Q: Which surface does this minibinder cover on its target, a small CPxCG-related zinc finger protein from Streptomyces?

Target sequence: MRLPDEPVTGPRQKWVTGQCWRCDGTGLQVLWLGPALSEVHGYAPLYACEPCTRRLEELISAYNARRDIT

Starting binder: SNSPRSMAADLIKKLEAYAALSDDKEALKTGVRAGADVFKAIAEKVKDVDPELHRILSLLGGGSEIFAKKQDSNEALLQLIDSHLFIANIFARN

Backbone model:
């Protein structure tokens, strides 16, 4: 049984110690979101901490709410 | 013409189907490429309204496309499908 406040992750995802792509915090529990390709930084893994995955949800919700209103 | 919410919902169905074919490397690569294409398409829809979403989705779309071409490990492809599902579920729920 999953606790209500835990993030929903897939069977092959796990939290590891690393640096968050968004807040730049180090030594955090982060989740691999996938490989990223950037002209500036090249090909590299993209990691996010739990608060920044929640921030992603907030951004998406705000975008969707704006479209539903207008 | 589809909203990011509906595009993500459609992607979730495809990814779940492809992940069920876990021993079929070409099916898994097709799934990863489908996710890459959807993330790039959503990135373009949000480009002028939400630069942060545009940036992260563009980066993941590009990286995922290359990953699908170069990765020969079914487990690695499934890991990326799990990440695509994680992100797509956020879009579909909100």
């Amino acid at each position: 049984m999953r606790l209500p406040d835990e993030p929903v992750t897939g069977p092959r995802q796990k939290w590891v110690t690393g640096q968050c792509w968004r807040c730049d915090g180090t030594g955090l529990q982060v989740l691999w979101l996938g490989p990223a390709l950037s002209e500036v930084h090249g090909y590299a893994p993209l990691y996010a901490c739990e608060p920044c995955t929640r921030r992603l949800e907030e951004l998406i919700s705000a975008y969707n709410a704006r479209r539903d209103i207008t | 013409s589809n909203s990011p919410r509906s595009m993500a919902a459609d992607l979730i169905k495809k990814l779940e189907a492809y992940a069920a074919l876990s021993d079929d490397k070409e099916a898994l690569k097709t799934g990863v490429r489908a996710g890459a294409d959807v993330f790039k398409a959503i990135a373009e829809k949000v480009k002028d309204v939400d630069p942060e979403l545009h940036r992260i989705l563009s980066l993941l779309g590009g990286g995922s496309e290359i990953f699908a071409k170069k990765q020969d490990s079914n487990e690695a492809l499934l890991q990326l499908i799990d990440s695509h599902l994680f992100i797509a579920n956020i879009f579909a729920r909100n």

A: It covers the target's strands around Trp32 to Leu37, a helix face from Thr53 toward the C-terminus, and loops bearing Arg12 and Trp21. Nothing here is measured: all structures and effects on binding are model predictions.

Q: The first trial is L78S/N94Q. Binder Leu78 rests on target Arg12, and binder Asn94 hydrogen-bonds to target Ser61 and Asn64. Does predicted binding improve on the start?

A: No, it declines. Ser78 hardly reaches Arg12, while Gln94 keeps the Ser61 bond and adds target Ile60 but loses Asn64. Either loss could matter.

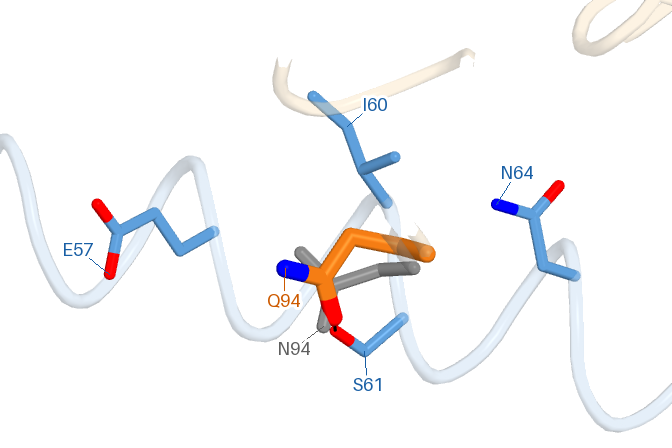
N94Q near target Ile60, Ser61 and Asn64, with the old side chain gray, the new one orange and target residues blue. The close-ups each come from a single predicted structure, whose polar contacts are dashed; the text counts only contacts that most of the models share.

Q: In F86Q/F91E, binder Phe86 starts against target Val8, Leu31, Leu33 and Thr53, and binder Phe91 against target Ile60. Is this predicted to beat the running best, still the start?

A: No, it is a large step backward, and the binder cannot be placed with confidence. Swapping both rings for polar groups probably removes important hydrophobic packing.

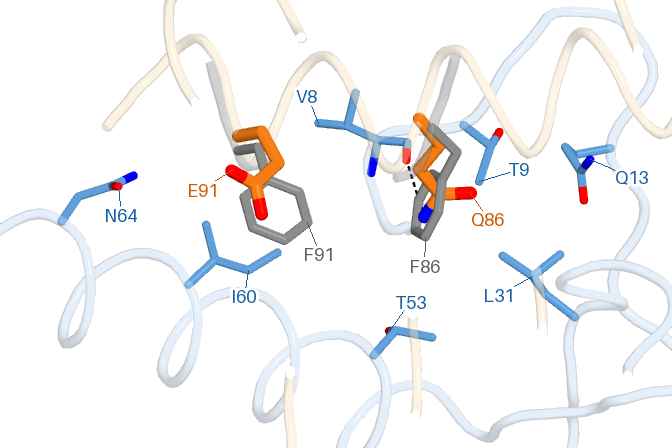
F86Q/F91E with target Val8, Leu31, Thr53 and Ile60.

Q: L53F/F86L changes that same Phe86, plus binder Leu53, which lies on target Leu59 and Ile60. What is the expected outcome?

A: Binding is likely impaired. Phe53 adds target Leu56, but Leu86 leaves its former partners and touches only target Thr9. Hydrophobicity without the ring's reach may be insufficient.

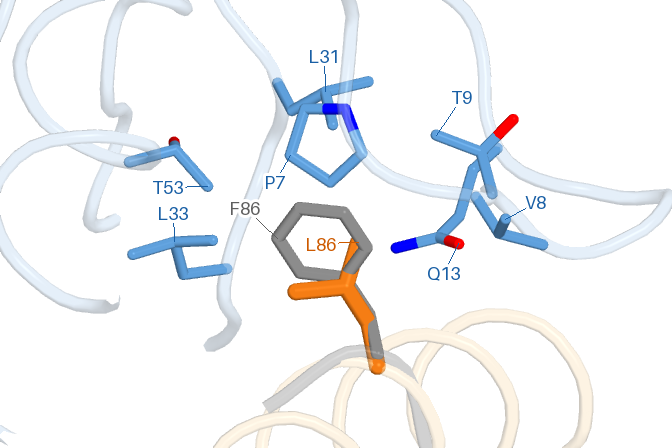
F86L with target Val8, Thr9, Leu31 and Leu33.

Q: Take F67K/L78W. Binder Phe67 packs against target Trp32 and Pro35, and binder Leu78 against target Arg12. Does modelled binding improve?

A: No, it weakens. Trp78 still meets only Arg12, while Lys67 trades Trp32 for target Tyr43. The lost aromatic pairing is a plausible cause.

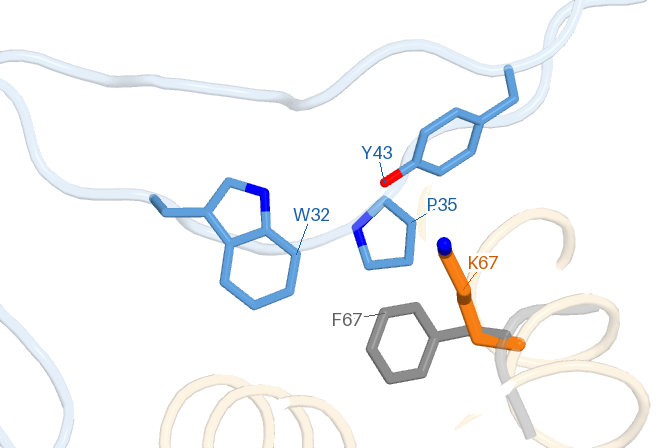
F67K with target Trp32, Pro35 and Tyr43.

Q: K45Y/F67L alters Phe67 again, along with binder Lys45, which grazes target Tyr63. Is an improvement predicted?

A: No, a step backward. Tyr45 is just as peripheral, and Leu67 holds target Pro35 but not Trp32, which apparently needs more than an aliphatic partner.

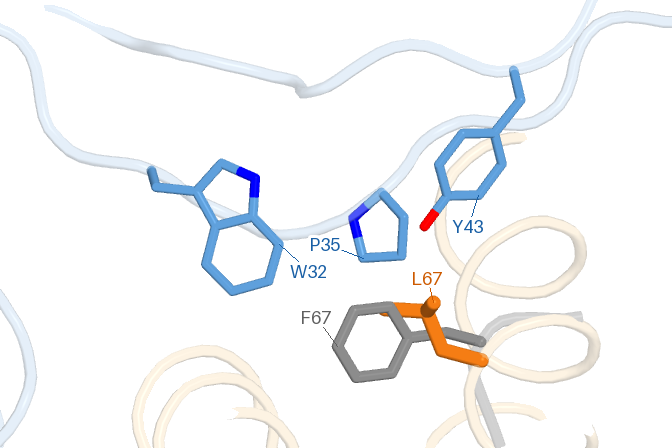
F67L with target Trp32, Pro35 and Tyr43.

Q: What is expected of L59R/N94S? Binder Leu59 touches target Ala36 and Ser38, with a backbone-to-backbone hydrogen bond to target Leu37. Binder Asn94 bonds to target Ser61 and Asn64.

A: Binding is likely improved, and this becomes the running best. Arg59 keeps those contacts and also packs against Leu37, while Ser94 retains Ser61 without Asn64. Arginine's long stem may cover the strand better, though the two mutations cannot be separated.

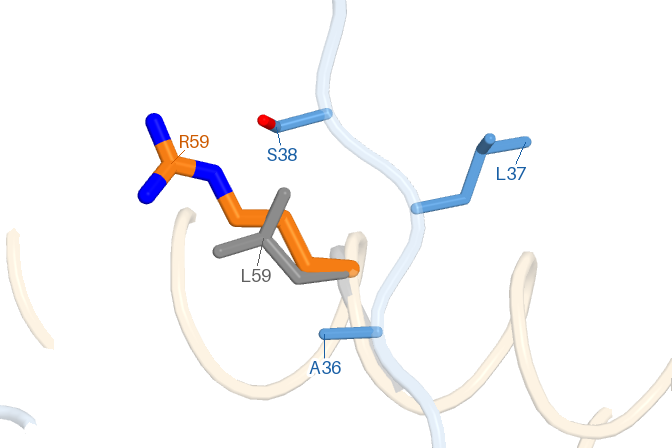
L59R with target Ala36, Leu37 and Ser38.

Q: Next is F67V/F86Y. Binder Phe67 sits on target Trp32 and Pro35, and binder Phe86 now spans target Pro7, Val8, Thr9, Leu31, Leu33 and Thr53. Does predicted binding improve?

A: No, it declines. Tyr86 preserves the ring's partners, but Val67 loses Trp32, making it the likelier culprit.

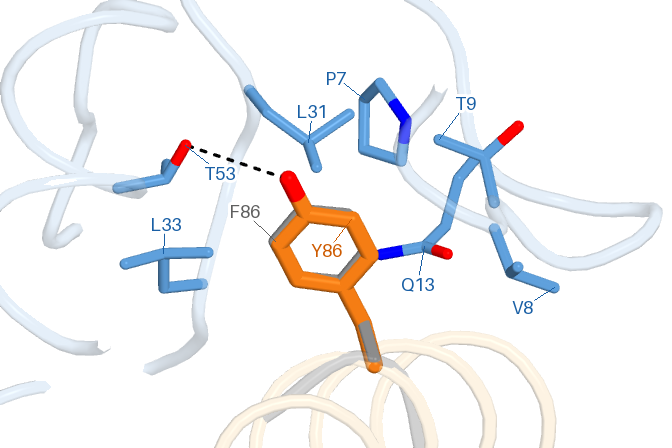
F86Y with target Pro7, Val8, Leu31 and Leu33.

Q: K45D/F86Y changes that Phe86 together with binder Lys45, still at the fringe of target Tyr63. Is it predicted to surpass the running best?

A: Yes, and both mutations carry forward. Asp45 packs against and hydrogen-bonds to Tyr63, and forms a salt bridge with target Arg67. Tyr86 sheds target Val8 and Thr53. The charge reversal plausibly drives the gain, since lysine would repel arginine, but it is not tested alone.

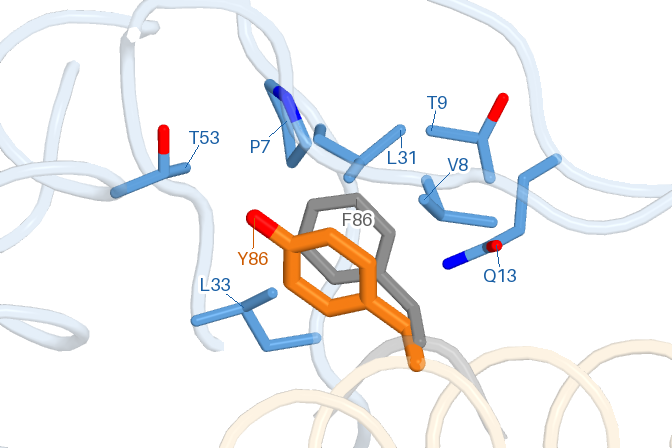
F86Y with target Pro7, Thr9, Leu31 and Leu33.

Q: Consider V46F/D82E. Binder Val46 touches target Tyr63. Binder Asp82 lies along target Gly10, Arg12 and Gln13, with a salt bridge and a hydrogen bond to Arg12. What is expected?

A: Binding is likely impaired. Phe46 adds target Leu59 and Ile60, and Glu82 keeps its bonds and adds target Pro11. These gains do not explain the decline, though binder Glu52 does lose a salt bridge to target Arg55.

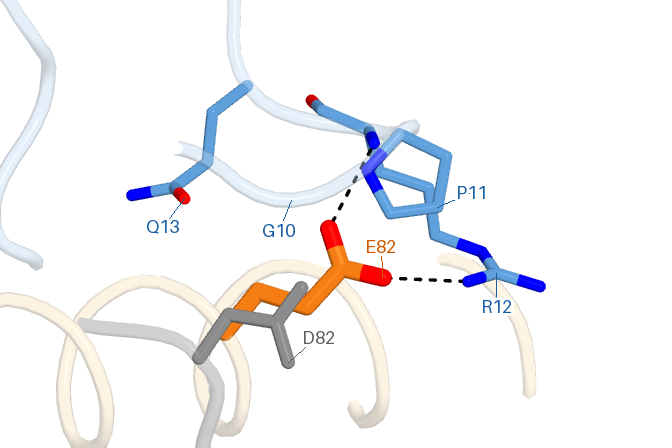
D82E with target Gly10, Pro11, Arg12 and Gln13.

Q: In G62A/G63L, binder Gly62 skims target Leu37, and binder Gly63 skims target Pro35 through Leu37 and Tyr43. Does modelled binding improve?

A: No, it falls sharply. Ala62 makes no lasting contact. Leu63 presses on Pro35 through Leu37, and binder Arg59 loses its backbone bond to Leu37. The glycines probably let the helix sit close to the strand.

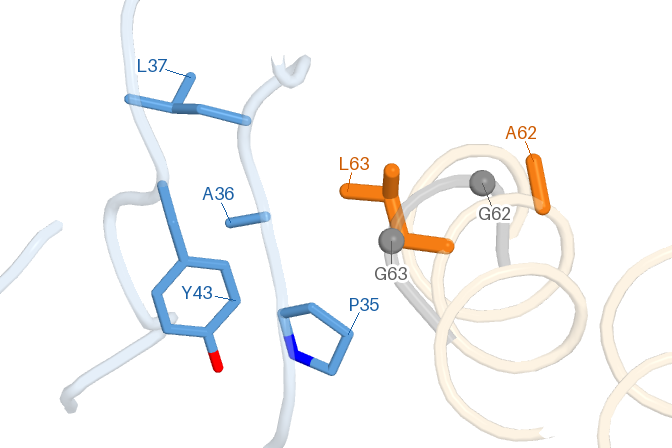
G62A/G63L with target Pro35, Ala36, Leu37 and Tyr43.

Q: D45N/L80M changes binder Asp45, bonded to target Tyr63 and Arg67, and binder Leu80, which rests on target Trp32 and Pro35. Is an improvement predicted?

A: No, a large step backward. Met80 adds target Gly34, but Asn45 scarcely touches either partner. Asparagine is nearly aspartate's shape, so the missing charge is a strong suspect.

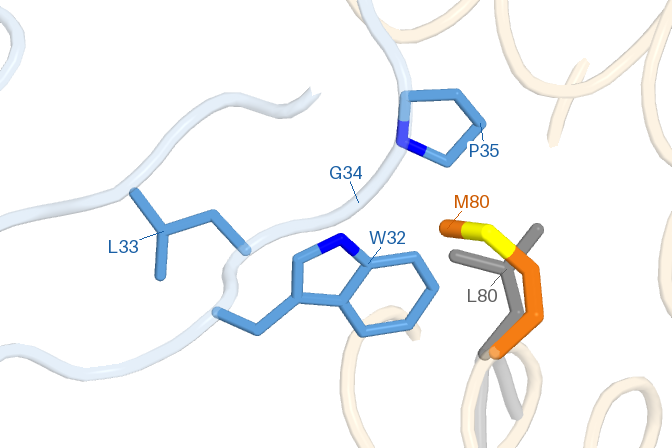
L80M with target Trp32, Gly34 and Pro35.

Q: What is the expected result of F67L/Q79E? Binder Phe67 contacts target Trp32 and Pro35, while binder Gln79 only brushes target Arg12 and Trp32.

A: Binding is likely impaired. Glu79 forms no salt bridge with Arg12. Leu67 meets Pro35 and target Tyr43 but misses Trp32, again suggesting the ring matters.

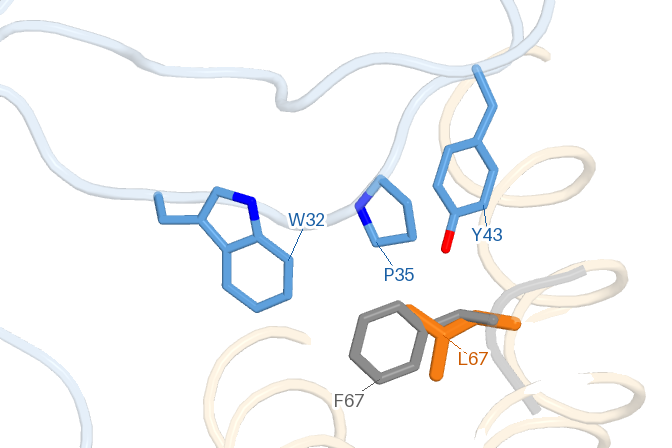
F67L with target Trp32, Pro35 and Tyr43.

Q: In S3E/L78Y, binder Ser3 grazes target Arg67 and binder Leu78 packs against target Arg12. Does predicted binding improve?

A: No, it is on a par, so the running best stands. Tyr78 keeps Arg12, and Glu3 lands near the like-charged target Asp68. Both may be nearly neutral, or their effects may cancel.

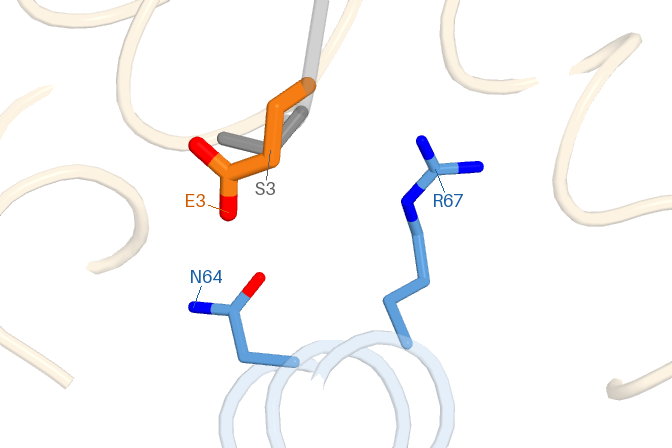
S3E with target Asn64 and Arg67.

Q: L60F/E75F replaces binder Leu60, against target Gly34 and Leu46, and binder Glu75, against target Arg12. Is the variant predicted to be better?

A: No, it is a step backward. Phe75 still touches Arg12, while Phe60 exchanges Leu46 for target Leu33, and binder Arg59 loses target Ala36. The ring may fit the strand poorly, or removing an acid near arginine may cost something.

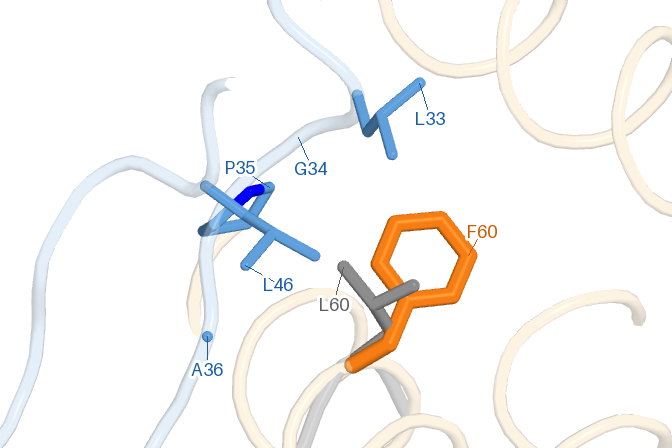
L60F with target Leu33, Gly34 and Leu46.

Q: For D50T/L80F, binder Asp50 is just within reach of target Leu59, and binder Leu80 lies on target Trp32 and Pro35. What is expected?

A: Binding is likely impaired. Thr50 merely brushes target Tyr63, and Phe80 adds target Gly34, as methionine did. The contacts give no clear cause, although binder Ile56 loses target Leu56.

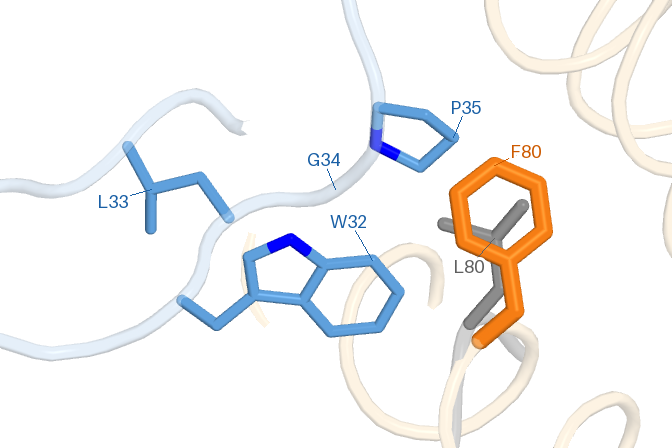
L80F with target Trp32, Gly34 and Pro35.

Q: Take V49D/S83Y. Binder Val49 packs against target Arg66. Binder Ser83 touches target Leu33 and hydrogen-bonds to the backbone of target Trp32. Does modelled binding improve?

A: No, it drops steeply. Asp49 shifts to target Tyr63, and Tyr83 packs against Trp32 without the bond. Binder Leu78 and Asp82 lose some of their hold on the target's Arg12 loop, suggesting tyrosine wedges the surfaces apart.

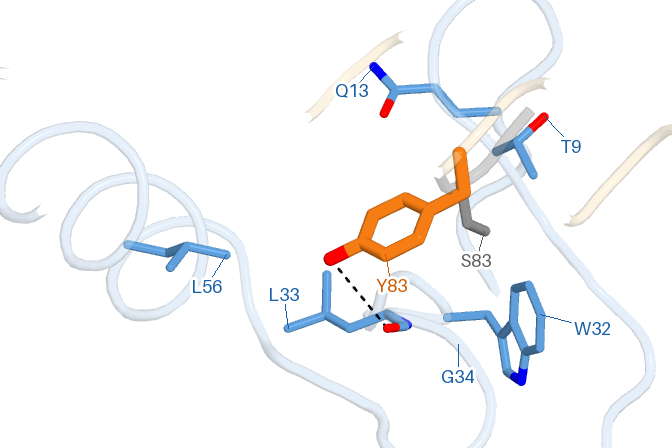
S83Y with target Gln13, Trp32 and Leu33.

Q: S3E/S83A changes that same Ser83, plus binder Ser3 at the edge of target Arg67. Is an improvement predicted?

A: Yes, and it becomes the running best. Glu3 hardly touches Arg67, and Ala83 keeps target Leu33 while giving up the hydrogen bond. The contacts do not explain the gain, but alanine favors helices and may suit a tight, nonpolar spot.

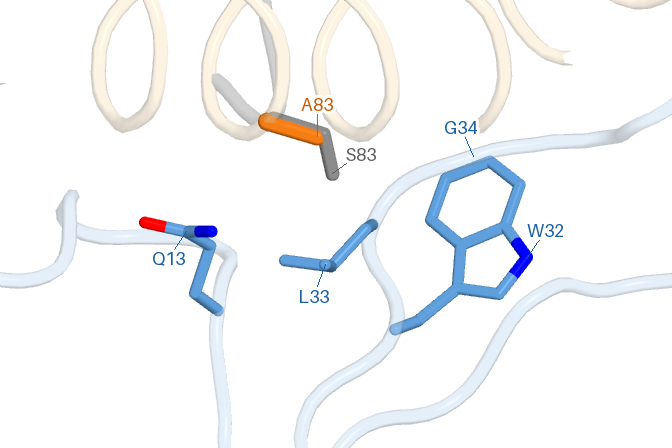
S83A with target Trp32, Leu33 and Gly34.

Q: In P4I/I56F, binder Pro4 contacts target Tyr63, Asn64 and Arg67, and binder Ile56 contacts target Trp21 and Leu56. What is the expected outcome?

A: Binding is likely comparable, so neither mutation is kept. Phe56 adds target Leu33 and Leu46, while Ile4 loses Asn64, perhaps offsetting that gain.

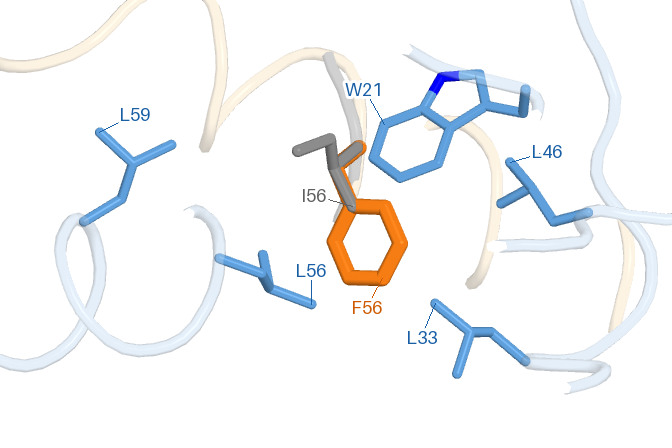
I56F with target Trp21, Leu33, Leu46 and Leu56.

Q: Which design is best overall?

A: The one carrying S3E/K45D/L59R/S83A/F86Y/N94S, which is predicted to bind far better than the start and has a confidently modelled interface.

Final binder: SNEPRSMAADLIKKLEAYAALSDDKEALKTGVRAGADVFKAIAEDVKDVDPELHRILSRLGGGSEIFAKKQDSNEALLQLIDAHLYIANIFARS

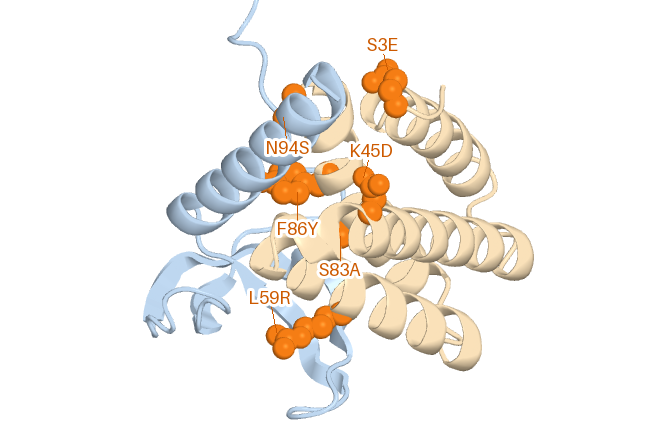
The final complex, with the target pale blue, the binder pale orange and side chains that differ from the start as orange spheres.

Q: What does this target want from a binder?

A: The predictions favor aromatic rings at binder position 67, against target Trp32 and Pro35, and at 86, against target Leu31 and Leu33. They favor aspartate at binder 45 for target Tyr63 and Arg67, and retain binder Asp82 and Glu52 opposite target Arg12 and Arg22. Binder Leu53, Ile90 and Phe91 supply hydrophobic cover around target Ile60. Along the target's strands, the preferred binder has Arg59, leucines at 60 and 80, glycines at 62 and 63, and a small residue at 83.

They disfavor losing the rings at binder 67 or 86, neutralizing 45, or adding bulk at 63 or 83. Extra contacts alone often bring no predicted gain, and because the mutations come in pairs, each single-position preference remains an inference.